# Designing a minibinder against a bacterial rhodanese domain-containing protein

A glycine in a helix near the target's N-terminus is the most distinctive residue of this site: with no side chain, it leaves the backbone open to a partner. The target is a bacterial rhodanese domain-containing protein, and the sequence here may be just one domain of it. All the structures and binding effects below were predicted by computer, not measured at the bench.

Target sequence: MIKTAGELIAEAQTQINCVDLVSAKTLYENAENPVIIDVREAKNAEKSKLKDSINISRGLIEMKIAKHCPDSETLILTHCGGGGRASLAALTLQKMGYTNVHAITATFDDIKNAFG

Starting binder, 68 residues: HPETPEERERRNERLAMRIYDTVKDRPLERQRKILTDVMRFYADEGDFEMAEAIRRVVEPVEAAEAAQ

Predicted starting complex, target first:
Amino acid sequence: MIKTAGELIAEAQTQINCVDLVSAKTLYENAENPVIIDVREAKNAEKSKLKDSINISRGLIEMKIAKHCPDSETLILTHCGGGGRASLAALTLQKMGYTNVHAITATFDDIKNAFG
Amino acid sequence: HPETPEERERRNERLAMRIYDTVKDRPLERQRKILTDVMRFYADEGDFEMAEAIRRVVEPVEAAEAAQ
């Protein structure tokens, strides 16, 4: 049986910390050194991205994240276009040992409007 | 032979139930939030038939949540 994308996203969301925009902003504002990871493909980030975010395609998270986040306790907020890839990335980061990871389950447009 | 509209609807219903099965033991609020997010994922990807199948699963969860 081949699992659907929806099943994998739902499974991830039962195991990770999902946050809405209000909670995400509160976490970001209260953290000393927060990191926002945009897990969309580079072409999307080239068109429009959050000013202070770091773009790492979801498929490259395992290879690239340590250069940006060497401390396992760093607040990491993941986002994508709608929350699915961000949820999968958050699960992967937790499996790698990051202890303070949250996936923003909102559209990129809404995130951009809230964070600038 | 190609899948009939009725066969496609039943397949989508089965897949929506498999998605529901991943969250069915969680609190109703968690079920609703996750299923709604997945429904939106399919709608955003243009699979409106699958989004509708999931919406039909979300409705009873919303009703049960409202009743508690």

The glycine is target G6, and its helix also carries A5, E7, I9, A10, E11, Q13 and T14. The starting binder met this stretch and the preceding loop with L15, R18, I19 and T22 from helix 1, R26 from a loop, and R30, I34, V38, F41 and Y42 from helix 2. Each trial was built on, and compared with, the best design so far, which I'll call the reference.

## 1. V23→E

The V23→E variant, modelled in complex with the target, was seemingly a far weaker binder. In helix 1 of the binder, V23 had only grazed target A10 and T14, and with glutamate there the complex had no dependable arrangement. One possible reason is that the position is too sheltered for a carboxylate, which needs water or polar partners.

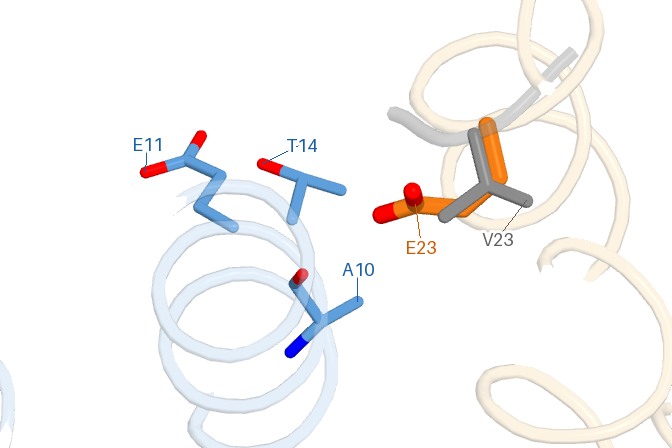
V23→E laid onto the reference pose, with the old side chain in gray, the new one in orange and target A10, E11 and T14 in blue. Here and below, any dashes link polar atoms that lie close in one sampled model; a bond that most other predictions lack is treated as absent in the text.

## 2. V38→T

The predicted interface for V38→T was far worse than that of the reference. Binder V38, in helix 2, had rested on target G6 and A10, whereas the variant could not be placed reliably. Threonine is almost the same shape as valine, so the likely cost was burying a hydroxyl against a nonpolar patch.

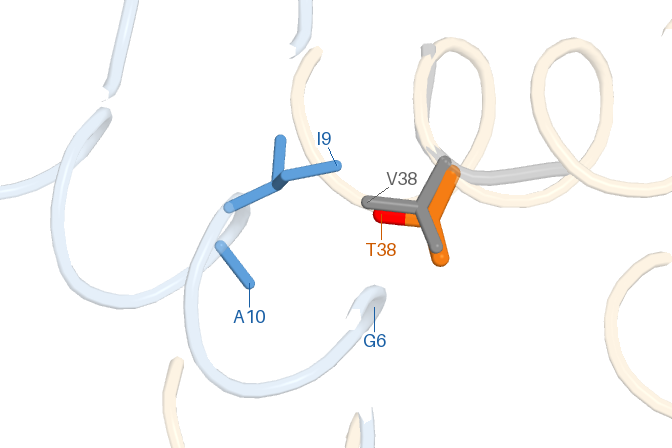
V38→T overlaid on the reference pose beside target G6, I9 and A10.

## 3. R18→F + V23→I

With R18→F + V23→I, predicted binding worsened sharply. Binder R18, in helix 1, had lain against target M1 and E7, formed a salt bridge with E7 and hydrogen-bonded to the backbone of I2. No trustworthy pose emerged for the variant. Phenylalanine can make neither polar interaction, but the extra bulk at binder position 23 may also have contributed.

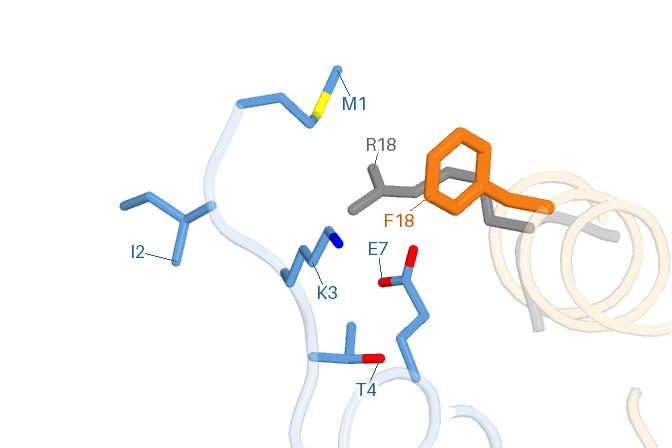
R18→F laid onto the reference pose near target M1, I2 and E7.

## 4. I19→K

The I19→K variant was expected to show much weaker binding than the reference. From helix 1, binder I19 had covered target G6 and E7, and the lysine variant found no convincing fit. A nearby glutamate can make lysine look attractive, but this position probably needs a nonpolar surface to lay over the glycine.

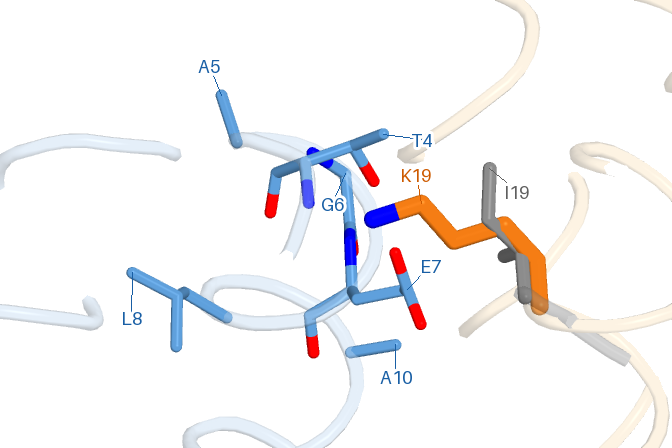
I19→K superimposed on the reference pose near target G6, E7 and A10.

## 5. R18→K

What R18→K produced was weaker predicted binding. The binder's lysine kept both the contact and the salt bridge with target E7, but lost the contact with M1 and the hydrogen bond to the I2 backbone. Charge alone was apparently not enough. Arginine's longer reach and branched tip seem to let it engage the target's helix and N-terminal loop at once.

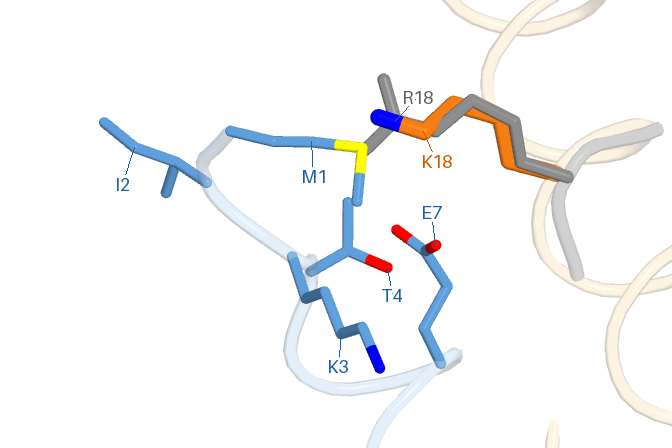
R18→K with target M1, I2 and E7.

## 6. D37→N

Modelled with the target, the D37→N variant appeared to be a stronger binder. Binder D37, in helix 2, had only brushed target Q13 and T105. Asparagine settled against both and hydrogen-bonded to Q13, while binder R30 gained a hydrogen bond to the backbone of target T14. The amide probably suited this spot because it is neutral and, unlike a carboxylate, can donate hydrogen bonds. This variant became the reference.

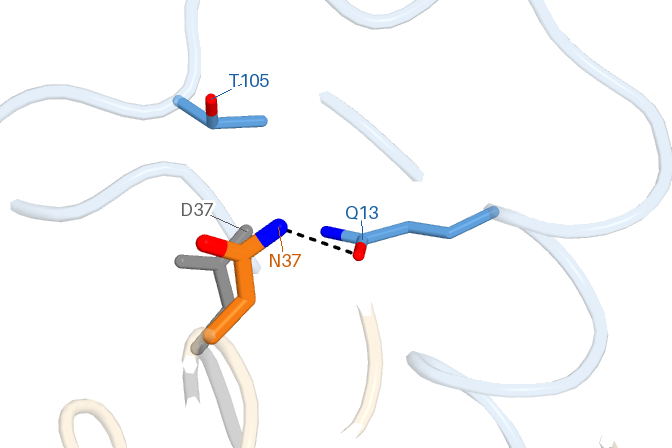
D37→N with target Q13 and T105.

## 7. V38→R

For V38→R, the computed interface came out much worse than the reference's. Binder V38 now sat against target G6, I9 and A10, and arginine left the binder without a reliable placement. Taken with the threonine result, this suggests a snug, nonpolar spot that accommodates neither a hydroxyl nor a long charged side chain.

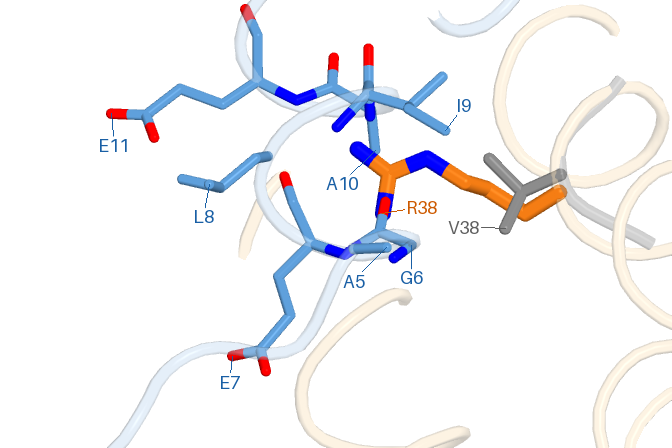
V38→R laid onto the reference pose near target G6, I9 and A10.

## 8. I34→W + N37→S

The consequence of I34→W + N37→S was a large drop in predicted binding. In helix 2, binder I34 had contacted target A10, Q13 and T14, and binder N37 had bonded to target Q13 and touched T105. The variant's pose was too uncertain to interpret. Tryptophan may have been too bulky, or serine too short to reach its partner; the trial could not separate the two.

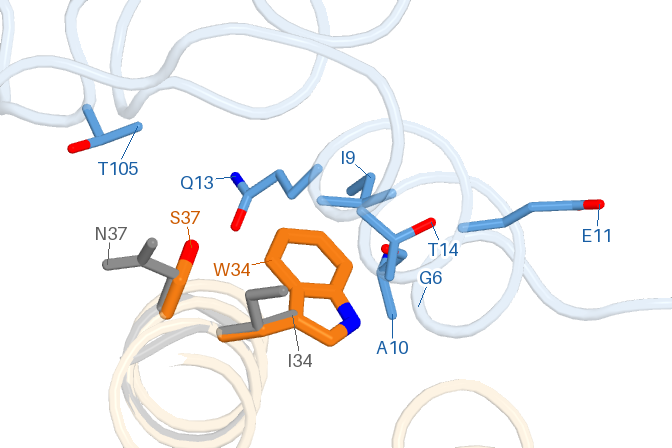
I34→W + N37→S overlaid on the reference pose near target A10, Q13, T14 and T105.

## 9. R18→H

The R18→H variant was predicted to bind more weakly than the reference. The binder's histidine still touched target E7, but the salt bridge, the M1 contact and the bond to the I2 backbone were gone. Histidine is shorter than arginine and mostly uncharged at neutral pH. As with lysine, it seems that doing only part of arginine's job carried a cost.

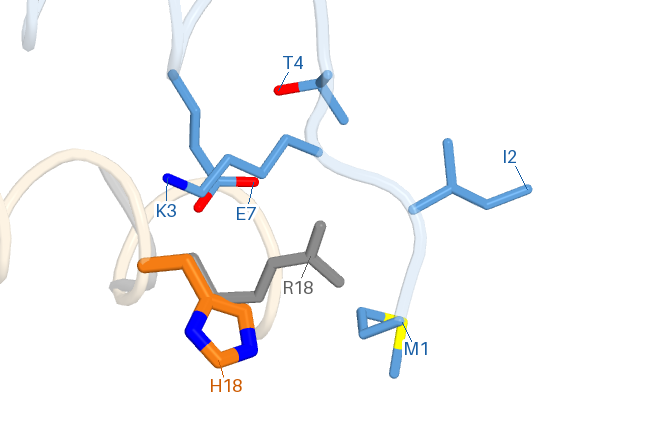
R18→H with target M1, I2 and E7.

## 10. T22→V

T22→V produced tighter binding in the model. At this position in binder helix 1, threonine and valine both lay against target A10 and E11, and the only contact change was that binder R26 came away from target T14. The contacts therefore don't explain the gain, though a methyl in place of a hydroxyl may be cheaper to bury beside an alanine. The substitution was carried forward with D37→N.

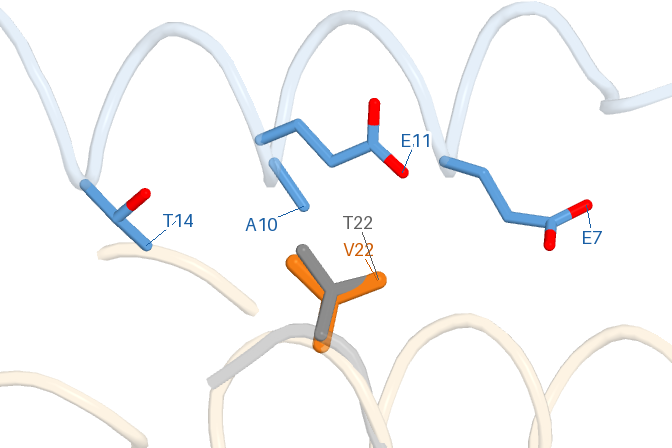
T22→V with target E7, A10, E11 and T14.

## 11. I34→N

In the modelled complex, the I34→N variant looked like a weaker binder. Asparagine kept contact with target A10 and Q13 and added a hydrogen bond to the A10 backbone, but no longer reached T14. Binder R30 also lost its bond to the target Q13 backbone.

There were gains too: binder R26 met target T14, binder V38 met target I9, and binder N37 bonded to the backbone of target G82. These apparently did not make up for the losses, a reminder that a new hydrogen bond often just replaces one made with water.

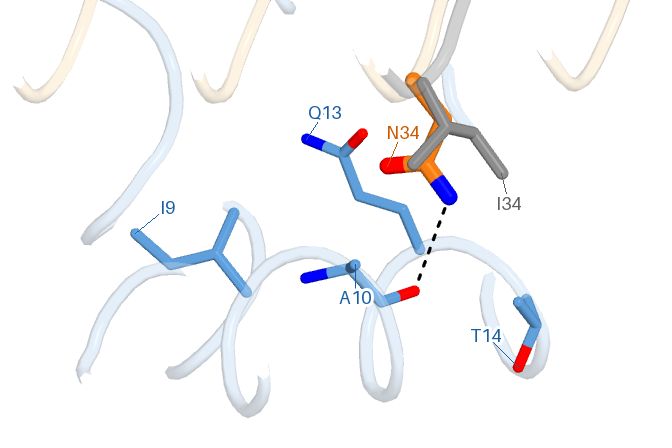
I34→N with target I9, A10, Q13 and T14.

## 12. Y42→N

The predicted interface for Y42→N was worse than that of the reference. Binder Y42, in helix 2, had lain over target G6 and hydrogen-bonded to its backbone. Asparagine made no lasting contact with the target, presumably because it was too short to span the gap.

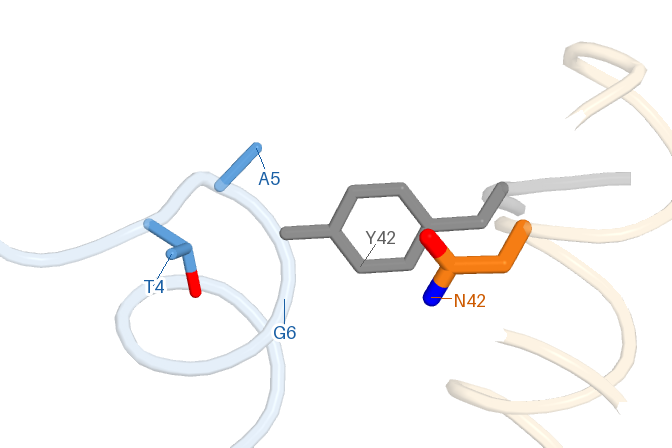
Y42→N with target T4, A5 and G6.

## 13. F41→R

With F41→R, computed binding worsened greatly. The ring of binder F41, in helix 2, had covered target A5 and I9. Arginine retained only I9, although binder N37 picked up contact with target T105. Alanine and isoleucine side chains offer nothing to a charged group, so a hydrophobic ring was probably the better match.

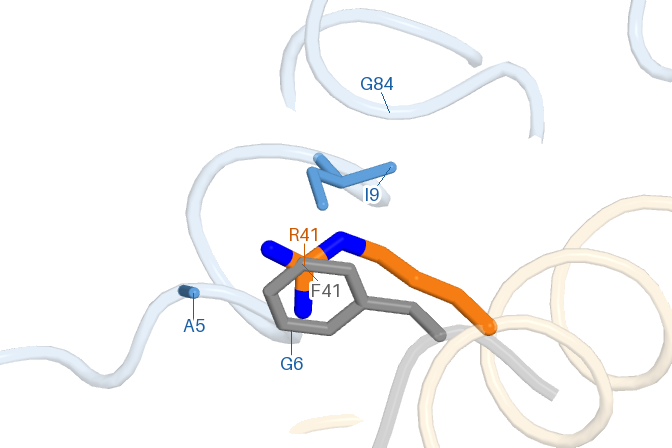
F41→R with target A5, G6, I9 and G84.

## 14. L15→R

The L15→R variant was expected to bind about on par with the reference. Both side chains reached from binder helix 1 to target T4. Elsewhere, binder R26 regained contact with target T14, and binder R18 lost its bond to the target I2 backbone. Position 15 may be exposed enough for a charge to stay in water. The reference kept its leucine.

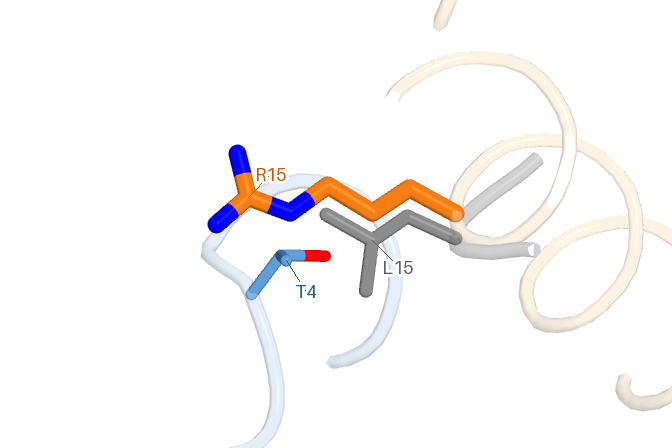
L15→R with target T4.

## 15. Y42→W

What Y42→W gave was far weaker predicted binding. The binder's tryptophan touched target A5 as well as G6, but lost the hydrogen bond to the G6 backbone. Since both a small polar residue and a larger aromatic one fell short, tyrosine's particular combination of ring size and hydroxyl placement seems to matter.

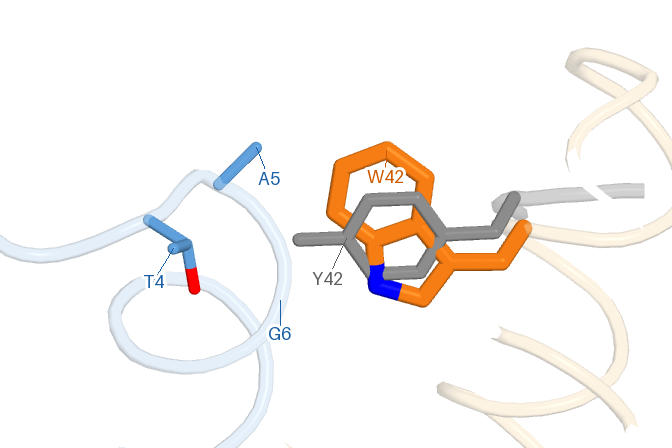
Y42→W with target T4, A5 and G6.

## 16. V22→H + N37→Q

The V22→H + N37→Q variant, modelled with the target, was seemingly a much weaker binder. At binder position 22, histidine kept target E11 but traded A10 for E7. At binder position 37, glutamine gave up target Q13 and instead lay against T105, bonding to its backbone. Both larger side chains changed partners, and either shift could have caused the loss.

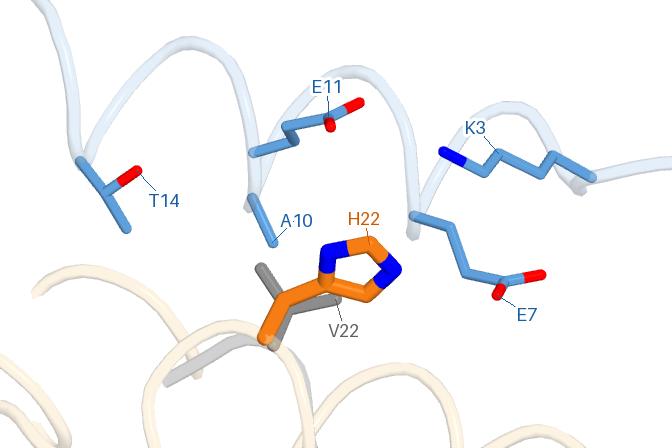
V22→H with target E7, A10, E11 and T14.

## 17. R26→M + I34→E

For R26→M + I34→E, the computed interface was far worse than the reference's. In the binder's loop, methionine rested on target T14, which arginine had only skimmed. Glutamate at binder position 34 kept target Q13 but lost A10 and T14. Binder V38 shifted from target A10 to I9, and binder R40 reached target T107. A penalty for polarity at position 34 would fit the asparagine result, but the methionine's share is unknown.

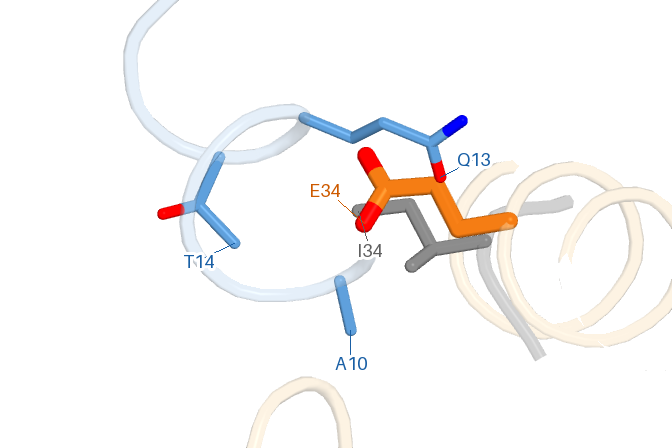
I34→E with target A10, Q13 and T14.

## 18. R30→K + D44→H

With R30→K + D44→H, predicted binding improved. Both positions are in binder helix 2. Lysine touched target T14 but gave up arginine's hydrogen bonds to the Q13 and T14 backbones. Binder D44 had made no consistent contact, whereas histidine lay against target G81, G82 and T107 and bonded to the G81 backbone. Binder N37 also gained contact with target T105, and binder F41 with target G84.

Spreading onto this glycine-rich patch is a plausible explanation, but neither substitution was tested alone. Both were kept.

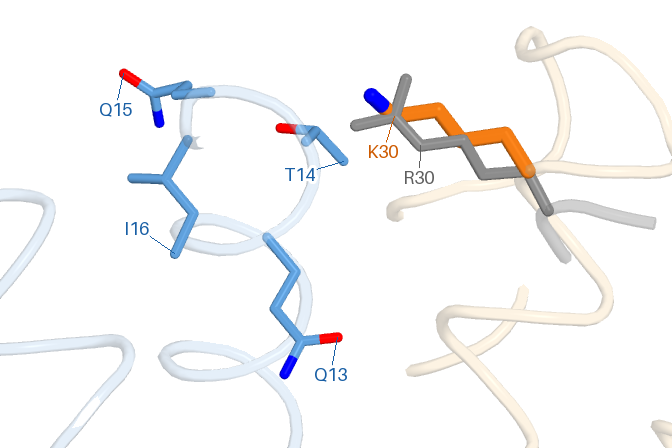
R30→K with target Q13, T14, Q15 and I16.

## The resulting design

The best design came from trial 18 and carried T22→V + R30→K + D37→N + D44→H. It was predicted to bind far better than the starting design, and its interface was modelled with confidence.

Final binder: HPETPEERERRNERLAMRIYDVVKDRPLEKQRKILTNVMRFYAHEGDFEMAEAIRRVVEPVEAAEAAQ

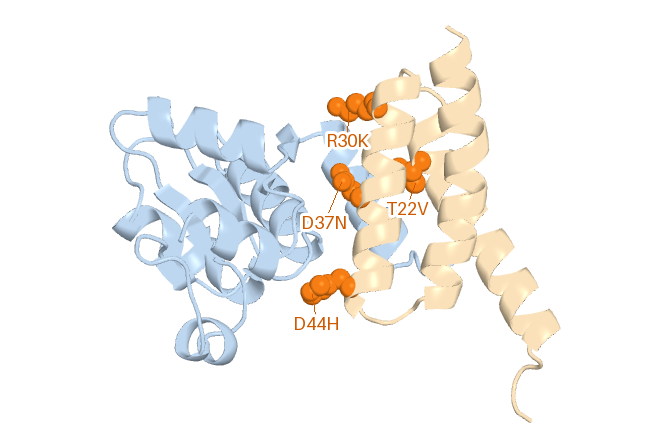
The whole final complex, with the target in pale blue, the binder in pale orange and the side chains that differ from the start as orange spheres.

## What this target wants from a binder

The predictions favor a nonpolar face laid along the target's N-terminal helix. That means binder I19 and V38 over target G6, binder V22 and I34 around target A10, and the ring of binder F41 on target A5 and I9.

Around that face, they favor polar groups of the appropriate reach: arginine at binder position 18 for target E7 and the I2 backbone, tyrosine at 42 for the target G6 backbone, and asparagine at 37 for target Q13. Histidine at binder position 44, reaching target G81 and G82, was favored together with lysine at 30. Binder position 15 accepted either leucine or arginine.

The predictions argue against charged or polar replacements at binder positions 19, 23, 34, 38 and 41, even one as modest as threonine for valine at 38. They also discourage seemingly conservative swaps that give up a backbone hydrogen bond at positions 18 and 42, such as lysine for arginine or tryptophan for tyrosine.